# An antibody Fv against a DUF35 protein

A glutamate on one of the target's loops kept mixed company. In the starting model, the antibody offered it a tyrosine, an arginine and, awkwardly, another glutamate. The target was a DUF35 domain-containing protein from Actinomycetes. None of these binders was made or assayed; structures and outcomes alike were computed.

The target's sequence: MTQIEDLQGYRDGLARGELCCQLCEACGERQWPPRPACVHCRSFDLRWVVLPDSAALFTWTVVARTRLAGFEEKVPYAVGVLEYPEHELRLVGRLDTDPDRLEVGERFSWTVEPSVDGSPQPVWRPVAAGGAA

The starting Fv: VH: EVQLVQSGAEVKKPGSSVKVSCKASGYTFTEHYIHWVRQAPGQGLEWIGEIYPYDDEANYNQKFKDRATLTVDKSTSTAYMELSSLRSEDTAVYYCARYWSASPDGGAKVIWGQGTLVTVSS VL: DIQMTQSPSSVSASVGDRVTITCKASQGIGEVLAWYQQKPGKSPKLLIWAGDLLGSGVPSRFSDSGSGTDFTLTISSLQPEDFATYFCQQKKDRPRTFGGGTKVEIK

Folding the sequences together gives this model.
Amino acid sequence: MTQIEDLQGYRDGLARGELCCQLCEACGERQWPPRPACVHCRSFDLRWVVLPDSAALFTWTVVARTRLAGFEEKVPYAVGVLEYPEHELRLVGRLDTDPDRLEVGERFSWTVEPSVDGSPQPVWRPVAAGGAA
Amino acid sequence: EVQLVQSGAEVKKPGSSVKVSCKASGYTFTEHYIHWVRQAPGQGLEWIGEIYPYDDEANYNQKFKDRATLTVDKSTSTAYMELSSLRSEDTAVYYCARYWSASPDGGAKVIWGQGTLVTVSS
Amino acid sequence: DIQMTQSPSSVSASVGDRVTITCKASQGIGEVLAWYQQKPGKSPKLLIWAGDLLGSGVPSRFSDSGSGTDFTLTISSLQPEDFATYFCQQKKDRPRTFGGGTKVEIK
């Protein structure tokens, strides 16, 4: 019950193309996953804030698809733990890159894109070195 | 190093307005609330309000809601507090503060500006 | 608004003394309370937030206790640098109200 209601602000953010976390307005700490109260000070004074554009890759796992034979291309993908050290914050996200190239500390940026069922989801991609403008 | 540097002291007449600035450095300005607090001479502290610079969302103490305006300039990393219709009881030191820090070293969670004395006298 | 009643308004003490300062909230605030130290002419400094010692350089002689409506700041052995005014602040509700302060003076 409370976990479904706790996710409402997150889902509303995704519908706007924004990846959000909770910010405690009493102590100023950010948290993920959403909770009814601040895990640091137990205040109920929580608001949703948009996460910074990029985060550091802390770790990952590779998910190998296994489906009915003959119908679906096997496309391995990675699910990573993304870290904002300045905010002591970690969250899980799909990594849209070659899993064989992943390195701890590599910078990733998020965008919100439709999943296979049409619902919005965050997708994380490597930040290009030197940036092209 | 995180710093909040405020504008200088001001002397104002009743009925006028004052705008105090608070320039932030040493951190990502848009990612932290700025709070405004005042302290009348020899008195305690009074919370005026707060603003989140990313989206300009402000919350005010109802006592000040009709007279106080909190704004930010993201390009200069500067927060502003404007107080209108000044009265003698608005004489106080006005502080900005950055509320919270997620420092891995256990650094200070609240950083205060040096304060700005506003004197309201006829 | 939640009122914070702080006592005593002042205390005279000697170096080495145990000093106790109390704050009482007009409504339950859980543990959502901060303690600040302020020296003359200076900005306040956060000492304790929600029962945790916070900030670099806050000595272990500072501790707090309490929940709900009654809170205590304790300085276990007063040092010369501890002569200051101490404030509590509740952050459960807006406005984020402060106690009236307790001035700790040398005896």
């Amino acid at each position: 019950m409370t976990q479904i209601e706790d996710l409402q602000g997150y889902r509303d953010g995704l519908a706007r193309g924004e990846l959000c976390c909770q910010l405690c307005e009493a102590c100023g700490e950010r948290q993920w996953p959403p909770r009814p109260a601040c895990v640091h000070c137990r205040s109920f004074d929580l608001r949703w804030v948009v996460l910074p554009d990029s985060a550091a890759l802390f770790t990952w796992t590779v998910v190998a698809r296994t489906r009915l034979a003959g119908f679906e291309e096997k496309v391995p993908y990675a699910v990573g733990v993304l870290e904002y050290p300045e905010h002591e914050l970690r969250l899980v996200g799909r990594l849209d890159t070659d899993p064989d190239r992943l390195e701890v500390g590599e910078r990733f940026s998020w965008t919100v894109e439709p999943s296979v069922d049409g619902s919005p989801q965050p997708v994380w991609r490597p930040v290009a070195a030197g940036g092209a403008a | 190093e995180v710093q909040l540097v405020q504008s200088g002291a001001e002397v104002k007449k009743p009925g006028s307005s004052v705008k105090v600035s608070c320039k932030a450095s040493g951190y990502t300005f848009t990612e932290h609330y700025i709070h405004w607090v005042r302290q009348a001479p020899g008195q305690g502290l009074e919370w005026i309000g707060e603003i989140y610079p990313y989206d300009d969302e402000a919350n005010y103490n109802q006592k000040f809601k009709d007279r106080a305006t909190l704004t930010v300039d993201k390009s200069t990393s500067t927060a502003y507090m404007e107080l209108s219709s000044l009265r003698s009881e608005d004489t106080a030191v006005y502080y900005c503060a950055r509320y919270w820090s997620a420092s891995p070293d256990g650094g200070a969670k609240v950083i205060w500006g040096q304060g700005t004395l506003v004197t309201v006298s006829s | 608004d939640i009122q914070m009643t702080q006592s005593p308004s002042s205390v005279s003490a000697s170096v080495g003394d145990r000093v106790t300062i109390t704050c009482k909230a007009s409504q339950g605030i859980g543990e959502v309370l901060a303690w600040y130290q302020q020296k003359p002419g200076k900005s306040p400094k956060l000492l304790i937030w929600a029962g945790d010692l916070l900030g670099s350089g806050v000595p272990s002689r500072f501790s707090d206790s309490g929940s709900g409506t009654d809170f205590t700041l304790t300085i276990s052995s007063l040092q010369p640098e501890d002569f200051a005014t101490y404030f509590c602040q509740q952050k459960k509700d807006r406005p984020r109200t402060f106690g009236g302060g307790t001035k700790v003076e040398i005896k």

Numbering ran sequentially along each chain, following no antibody scheme. Binder residues are marked heavy or light throughout, and all others belong to the target.

## The light chain's CDR3

Round one put methionine in place of light Lys91 and lysine in place of light Arg94. The pair came out ahead of the start in the prediction and became the working design. Light Lys94 kept the salt bridges to Glu25 and Asp45. Light Met91 still lay against Ala26, but its side chain could not donate a hydrogen bond to that backbone, a job heavy Trp100 took up. Light-chain contacts with Cys41 and Ser43 lapsed, so the contacts alone did not explain the gain.

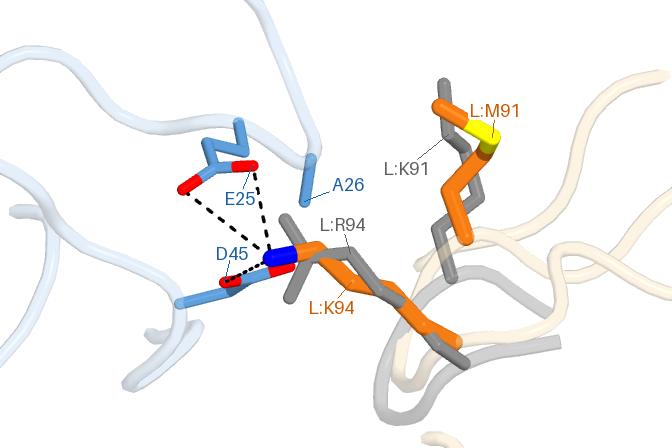
Lysine in place of light Arg94 and methionine in place of light Lys91, with old side chains gray, new ones orange, and target Glu25, Ala26 and Asp45 blue. Only one of the repeated predictions is pictured each time, with dashes for its possible hydrogen bonds; the text goes by what most predictions agree on, which may be fewer bonds.

## The heavy chain's CDR1 and CDR3

With tyrosine in place of heavy His32 and arginine in place of heavy Pro104, round two came out ahead in the prediction, and both mutations were kept. Neither old residue had engaged the target much. Now heavy Tyr32 rested on His87, while heavy Arg104 met Glu88 with packing, a backbone hydrogen bond and a salt bridge. Either mutation could have supplied the gain.

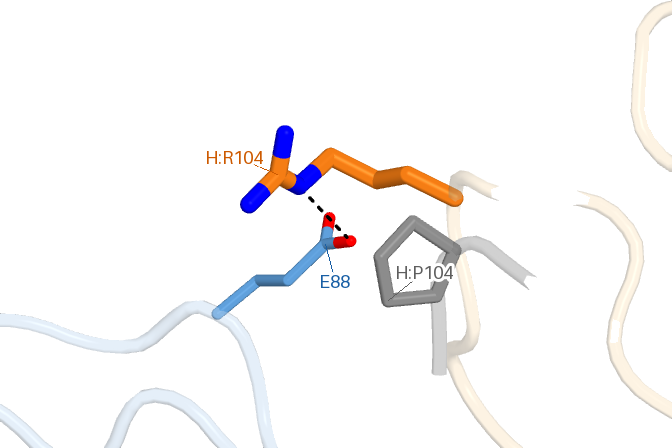
Arginine in place of heavy Pro104, beside target Glu88.

Round three tried glutamine in place of heavy Tyr33 and arginine in place of heavy Ala102, and the prediction put it far behind the working design. Glutamine kept a hydrogen bond to Glu25 but lost the one to Arg47, along with the ring's packing. Heavy Arg102 paired with Glu29 and Glu88, while heavy Arg104 lost its own bridge to Glu88, as though the arginines were competing.

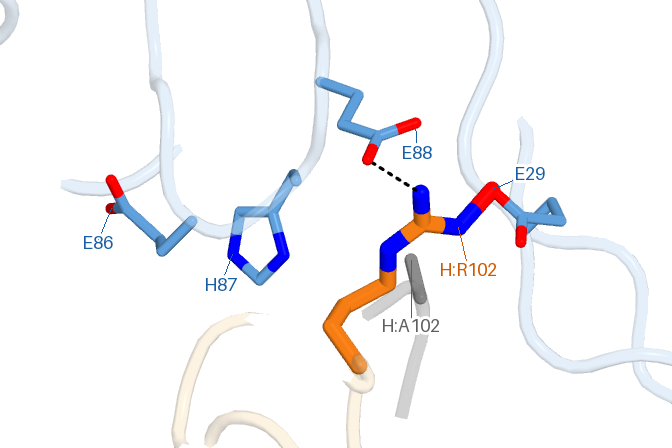
Arginine in place of heavy Ala102, among target Glu29, Glu86, His87 and Glu88.

Next came phenylalanine in place of heavy Tyr33 and proline in place of heavy Arg104, which landed far behind in the prediction. Phenylalanine preserved the packing on Leu23, Glu25 and Arg47, but had no hydroxyl for hydrogen bonding. Proline, with neither a charge nor a backbone NH, only grazed Glu88. Polar contacts vanished at both sites, and both losses may have counted.

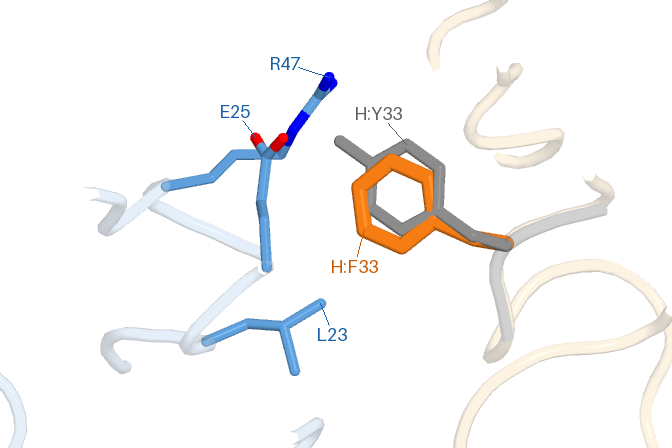
Phenylalanine in place of heavy Tyr33, with target Leu23, Glu25 and Arg47.

## Along Ala26, Cys27 and Gly28

Serine in place of heavy Trp100 and histidine in place of light Arg96 left round five behind in the prediction. The tryptophan had covered Cys27 and Gly28 and hydrogen-bonded to the Ala26 backbone, whereas little serine made no lasting contact. Histidine, shorter than arginine and mostly neutral, gave up the salt bridges to Glu25 and Asp45.

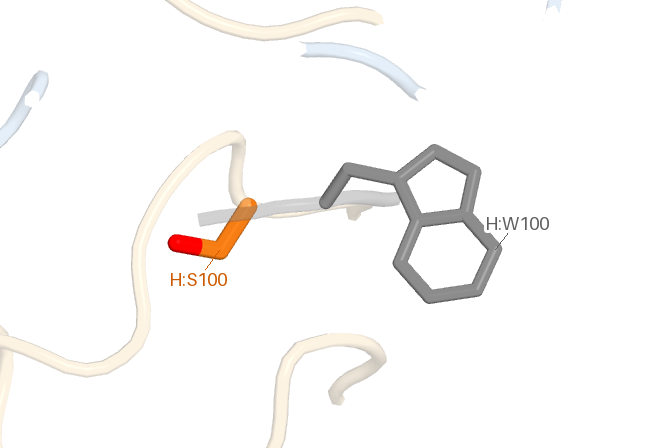
Serine in place of heavy Trp100, with the old binder laid onto the new pose and no target residue near enough to draw.

Round six, with methionine in place of heavy Trp100 and serine in place of light Val32, also came out behind in the prediction. Methionine retained only the Gly28 contact, suggesting that a flexible hydrophobic chain was no substitute for a broad ring with a hydrogen-bond donor. Light Ser32 brushed Ala26 and Cys41 much as valine had, and light Lys94 lost its bridge to Asp45.

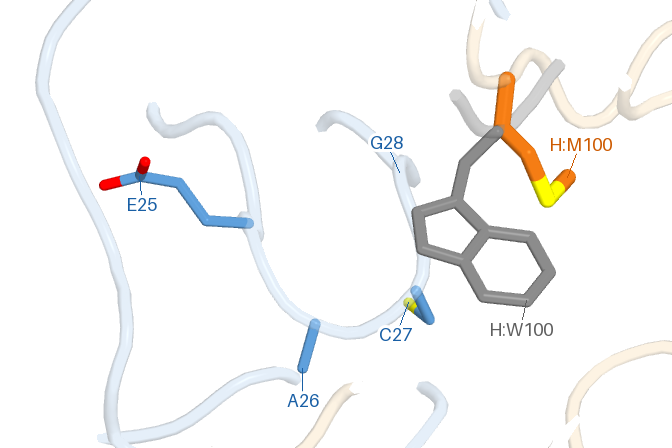
Methionine in place of heavy Trp100, along target Glu25, Ala26, Cys27 and Gly28.

## Around the target's arginines

In round seven, tyrosine in place of heavy Glu57 and leucine in place of light Gly30 came out ahead in the prediction, and both joined the working design. The glutamate had formed a salt bridge with Arg47, but it also sat near Glu25. Tyrosine still lay against Arg47, plausibly trading the bridge for relief from that repulsion. Leucine reached Arg42 and Ser43, where glycine had no side chain to offer.

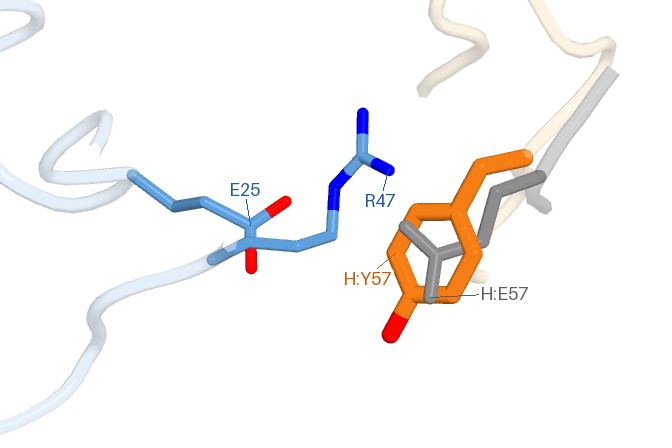
Tyrosine in place of heavy Glu57, near target Glu25 and Arg47.

Asparagine went in place of both heavy Tyr57 and light Arg96 in round eight, and the prediction placed the variant far behind. It could not be positioned reliably on the target, so its contacts were unknown. Two short, neutral amides presumably could not replace a ring against Arg47 and an arginine that held Asp45 and the Glu25 backbone.

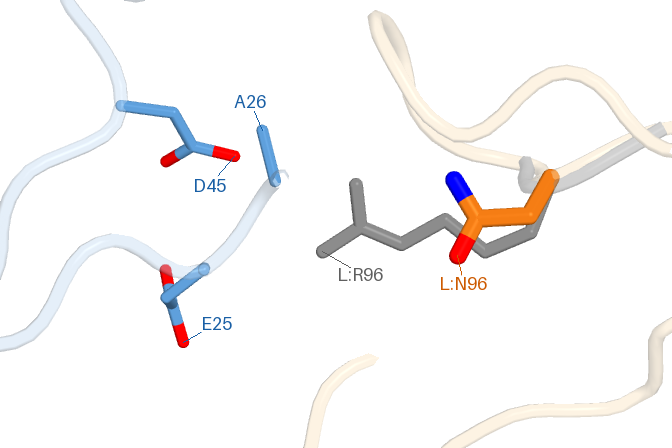
Asparagine in place of light Arg96, laid onto the earlier design's pose beside target Glu25, Ala26 and Asp45.

Round nine brought threonine in place of heavy Tyr52 and valine in place of light Leu30, and fell far behind in the prediction. The tyrosine had lain on hydrophobic Leu23 and Val49 while hydrogen-bonding to Arg30; threonine merely skimmed Arg47. Valine reached Arg42 but no longer Ser43. Heavy Glu31 also let go of Arg30 and Pro52, and new contacts from heavy Tyr54 and heavy Asn59 apparently did not compensate.

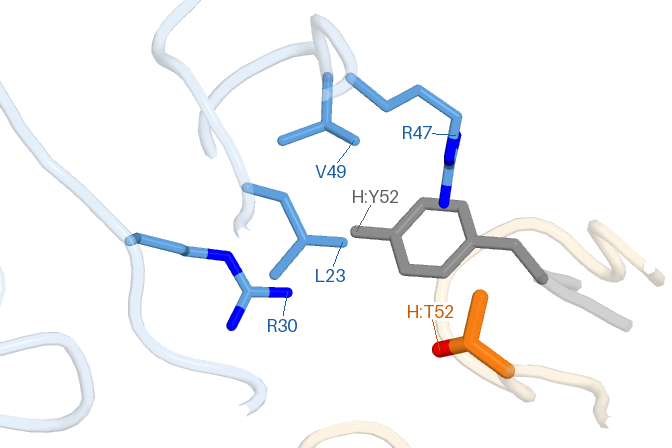
Threonine in place of heavy Tyr52, with target Leu23, Arg30, Arg47 and Val49.

What about aspartate in place of heavy Glu31 and serine in place of heavy Asp55? Round ten came out far behind in the prediction, with no trustworthy pose to inspect. The glutamate had linked Arg30, Pro52 and His87, and aspartate may have been too short to do the same. Serine removed the charge that had paired with Arg47.

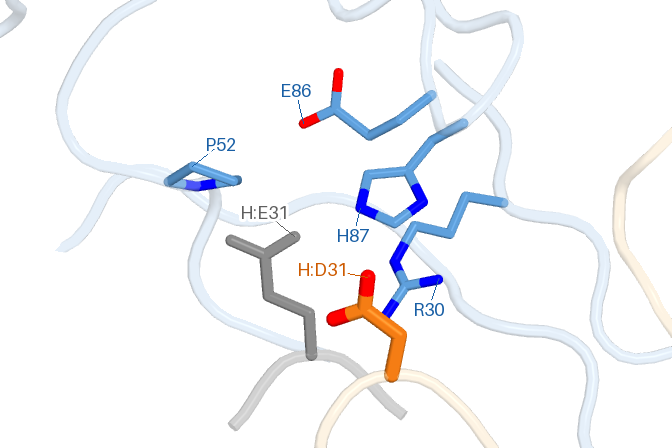
Aspartate in place of heavy Glu31, with target Arg30, Pro52, Glu86 and His87.

## The acidic patches and their surroundings

Round eleven combined proline in place of heavy Arg104 with tyrosine in place of light Met91, and trailed the working design in the prediction. The tyrosine settled against Ala26 and Cys27, where methionine had made little contact, and heavy Lys109 gained a bridge to Glu29. But the bonds to Glu88 disappeared and light Val32 slipped off Ala26, losses that seemingly outweighed those additions.

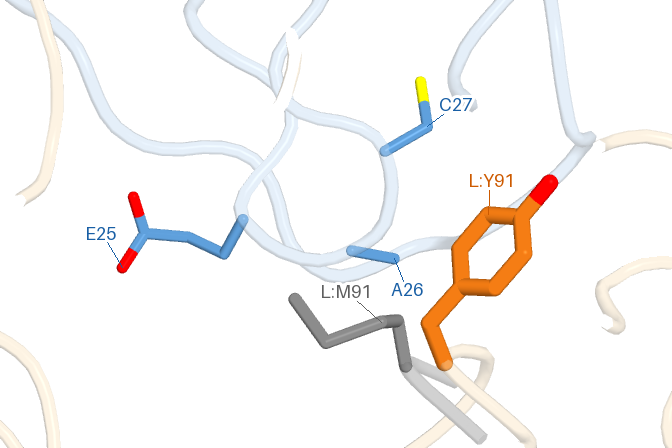
Tyrosine in place of light Met91, beside target Glu25, Ala26 and Cys27.

For round twelve, tyrosine in place of heavy Asn59 and glutamate in place of light Lys92 gave a variant far behind in the prediction. Neither position touched the target much, before or after. Reversing a charge near Asp45 may have been unfavorable, and elsewhere heavy Glu31 lost its hydrogen bonds to Arg30 and His87. The direct contacts did not explain so large a drop.

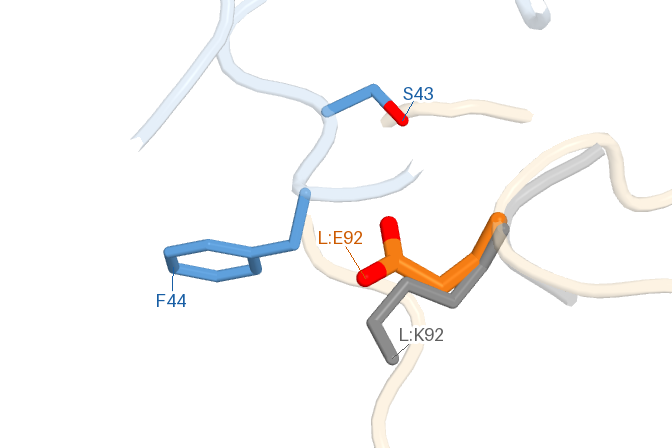
Glutamate in place of light Lys92 near target Ser43 and Phe44, with the old binder laid onto the new pose.

Leucine in place of heavy Ser103 and asparagine in place of light Lys94 sent round thirteen far behind in the prediction. Leucine engaged more than serine had, leaning on His40 and making a backbone hydrogen bond to Glu29. Asparagine, however, abandoned the salt bridges to Glu25 and Asp45, which made the missing positive charge the likelier cause.

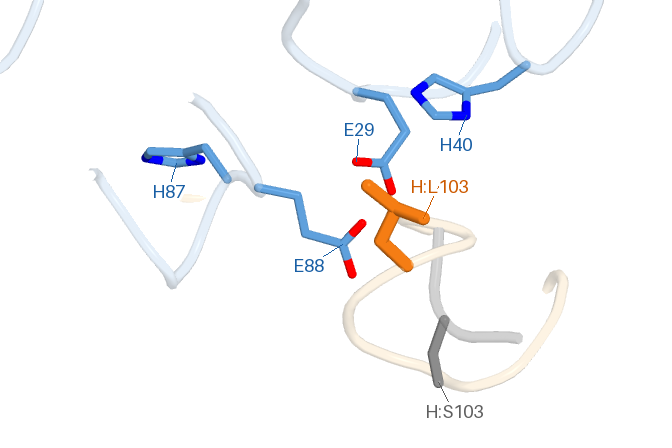
Leucine in place of heavy Ser103 among target Glu29, His40, His87 and Glu88, with the old binder laid onto the new pose.

Round fourteen set histidine in place of light Lys94 and asparagine in place of light Arg96, and came out far behind in the prediction. The modelled pose was too uncertain to read. Both original residues had held Glu25 and Asp45, so this acidic patch had probably been left without the positive partners that suited it.

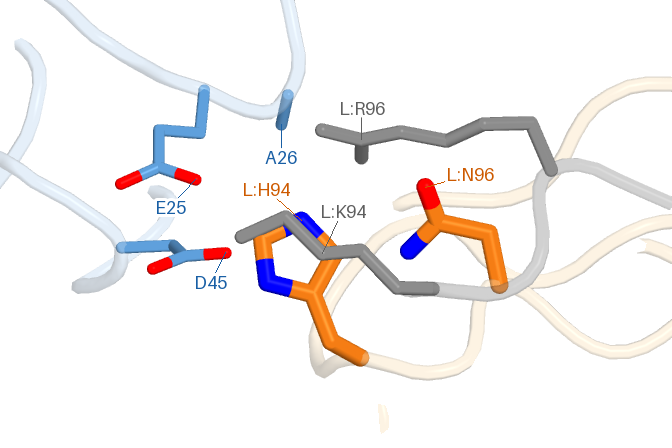
Histidine in place of light Lys94 and asparagine in place of light Arg96, with target Glu25, Ala26 and Asp45.

With leucine in place of heavy Tyr33 and serine in place of light Lys92, the prediction had round fifteen far behind. Leucine still touched Glu25, but lost Leu23 and could not hydrogen-bond to Glu25 or Arg47. Heavy Trp100 also came away from Gly28. Light Ser92 stayed peripheral like the lysine before it, though the lost charge could have contributed.

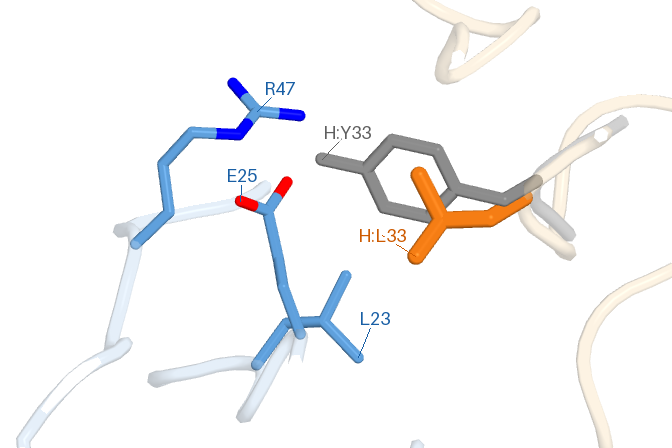
Leucine in place of heavy Tyr33, with target Leu23, Glu25 and Arg47.

Histidine in place of heavy Ser103 and alanine in place of heavy Arg104 brought round sixteen out about level in the prediction, and the working design stood. Alanine surrendered the arginine's bonds to Glu88, but histidine packed against that same glutamate and hydrogen-bonded to it. Apparently Glu88 could be served from either position, even without a salt bridge.

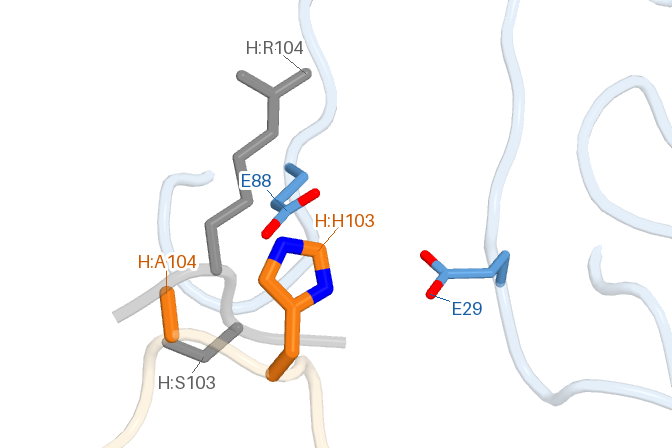
Histidine in place of heavy Ser103 and alanine in place of heavy Arg104, near target Glu29 and Glu88.

## The whole interface

The best design overall was the one from round seven, which came out far ahead of the start in the prediction, with a confidently modelled interface. It carried heavy Tyr32, heavy Tyr57 and heavy Arg104, together with light Leu30, light Met91 and light Lys94.

Its sequence: VH: EVQLVQSGAEVKKPGSSVKVSCKASGYTFTEYYIHWVRQAPGQGLEWIGEIYPYDDYANYNQKFKDRATLTVDKSTSTAYMELSSLRSEDTAVYYCARYWSASRDGGAKVIWGQGTLVTVSS VL: DIQMTQSPSSVSASVGDRVTITCKASQGILEVLAWYQQKPGKSPKLLIWAGDLLGSGVPSRFSDSGSGTDFTLTISSLQPEDFATYFCQQMKDKPRTFGGGTKVEIK

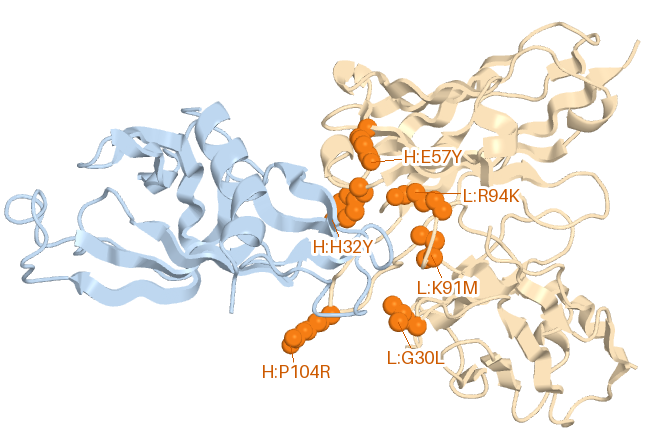
The final complex, with the target pale blue, the binder pale orange and side chains that differ from the start as orange spheres.

So what did this target want? Mutations always came in pairs, so each position's share remained an inference. At the center, the predictions favored aromatic rings that could also hydrogen-bond: heavy Tyr33 at Leu23, Glu25 and Arg47, heavy Tyr52 at Leu23, Val49 and Arg30, and heavy Trp100 over Cys27 and Gly28. They favored long, positive side chains, light Lys94 and light Arg96, facing Glu25 and Asp45, and a polar partner for Glu88, whether heavy Arg104 or heavy His103.

Around that center, they favored keeping heavy Glu31 and heavy Asp55, and adding packing through heavy Tyr32 on His87, heavy Tyr57 on Arg47 and light Leu30 on Arg42 and Ser43. They went against variants that trimmed the central aromatics, left Glu88 unpartnered, or stripped positive charge from light positions 92, 94 and 96, even when new contacts appeared elsewhere.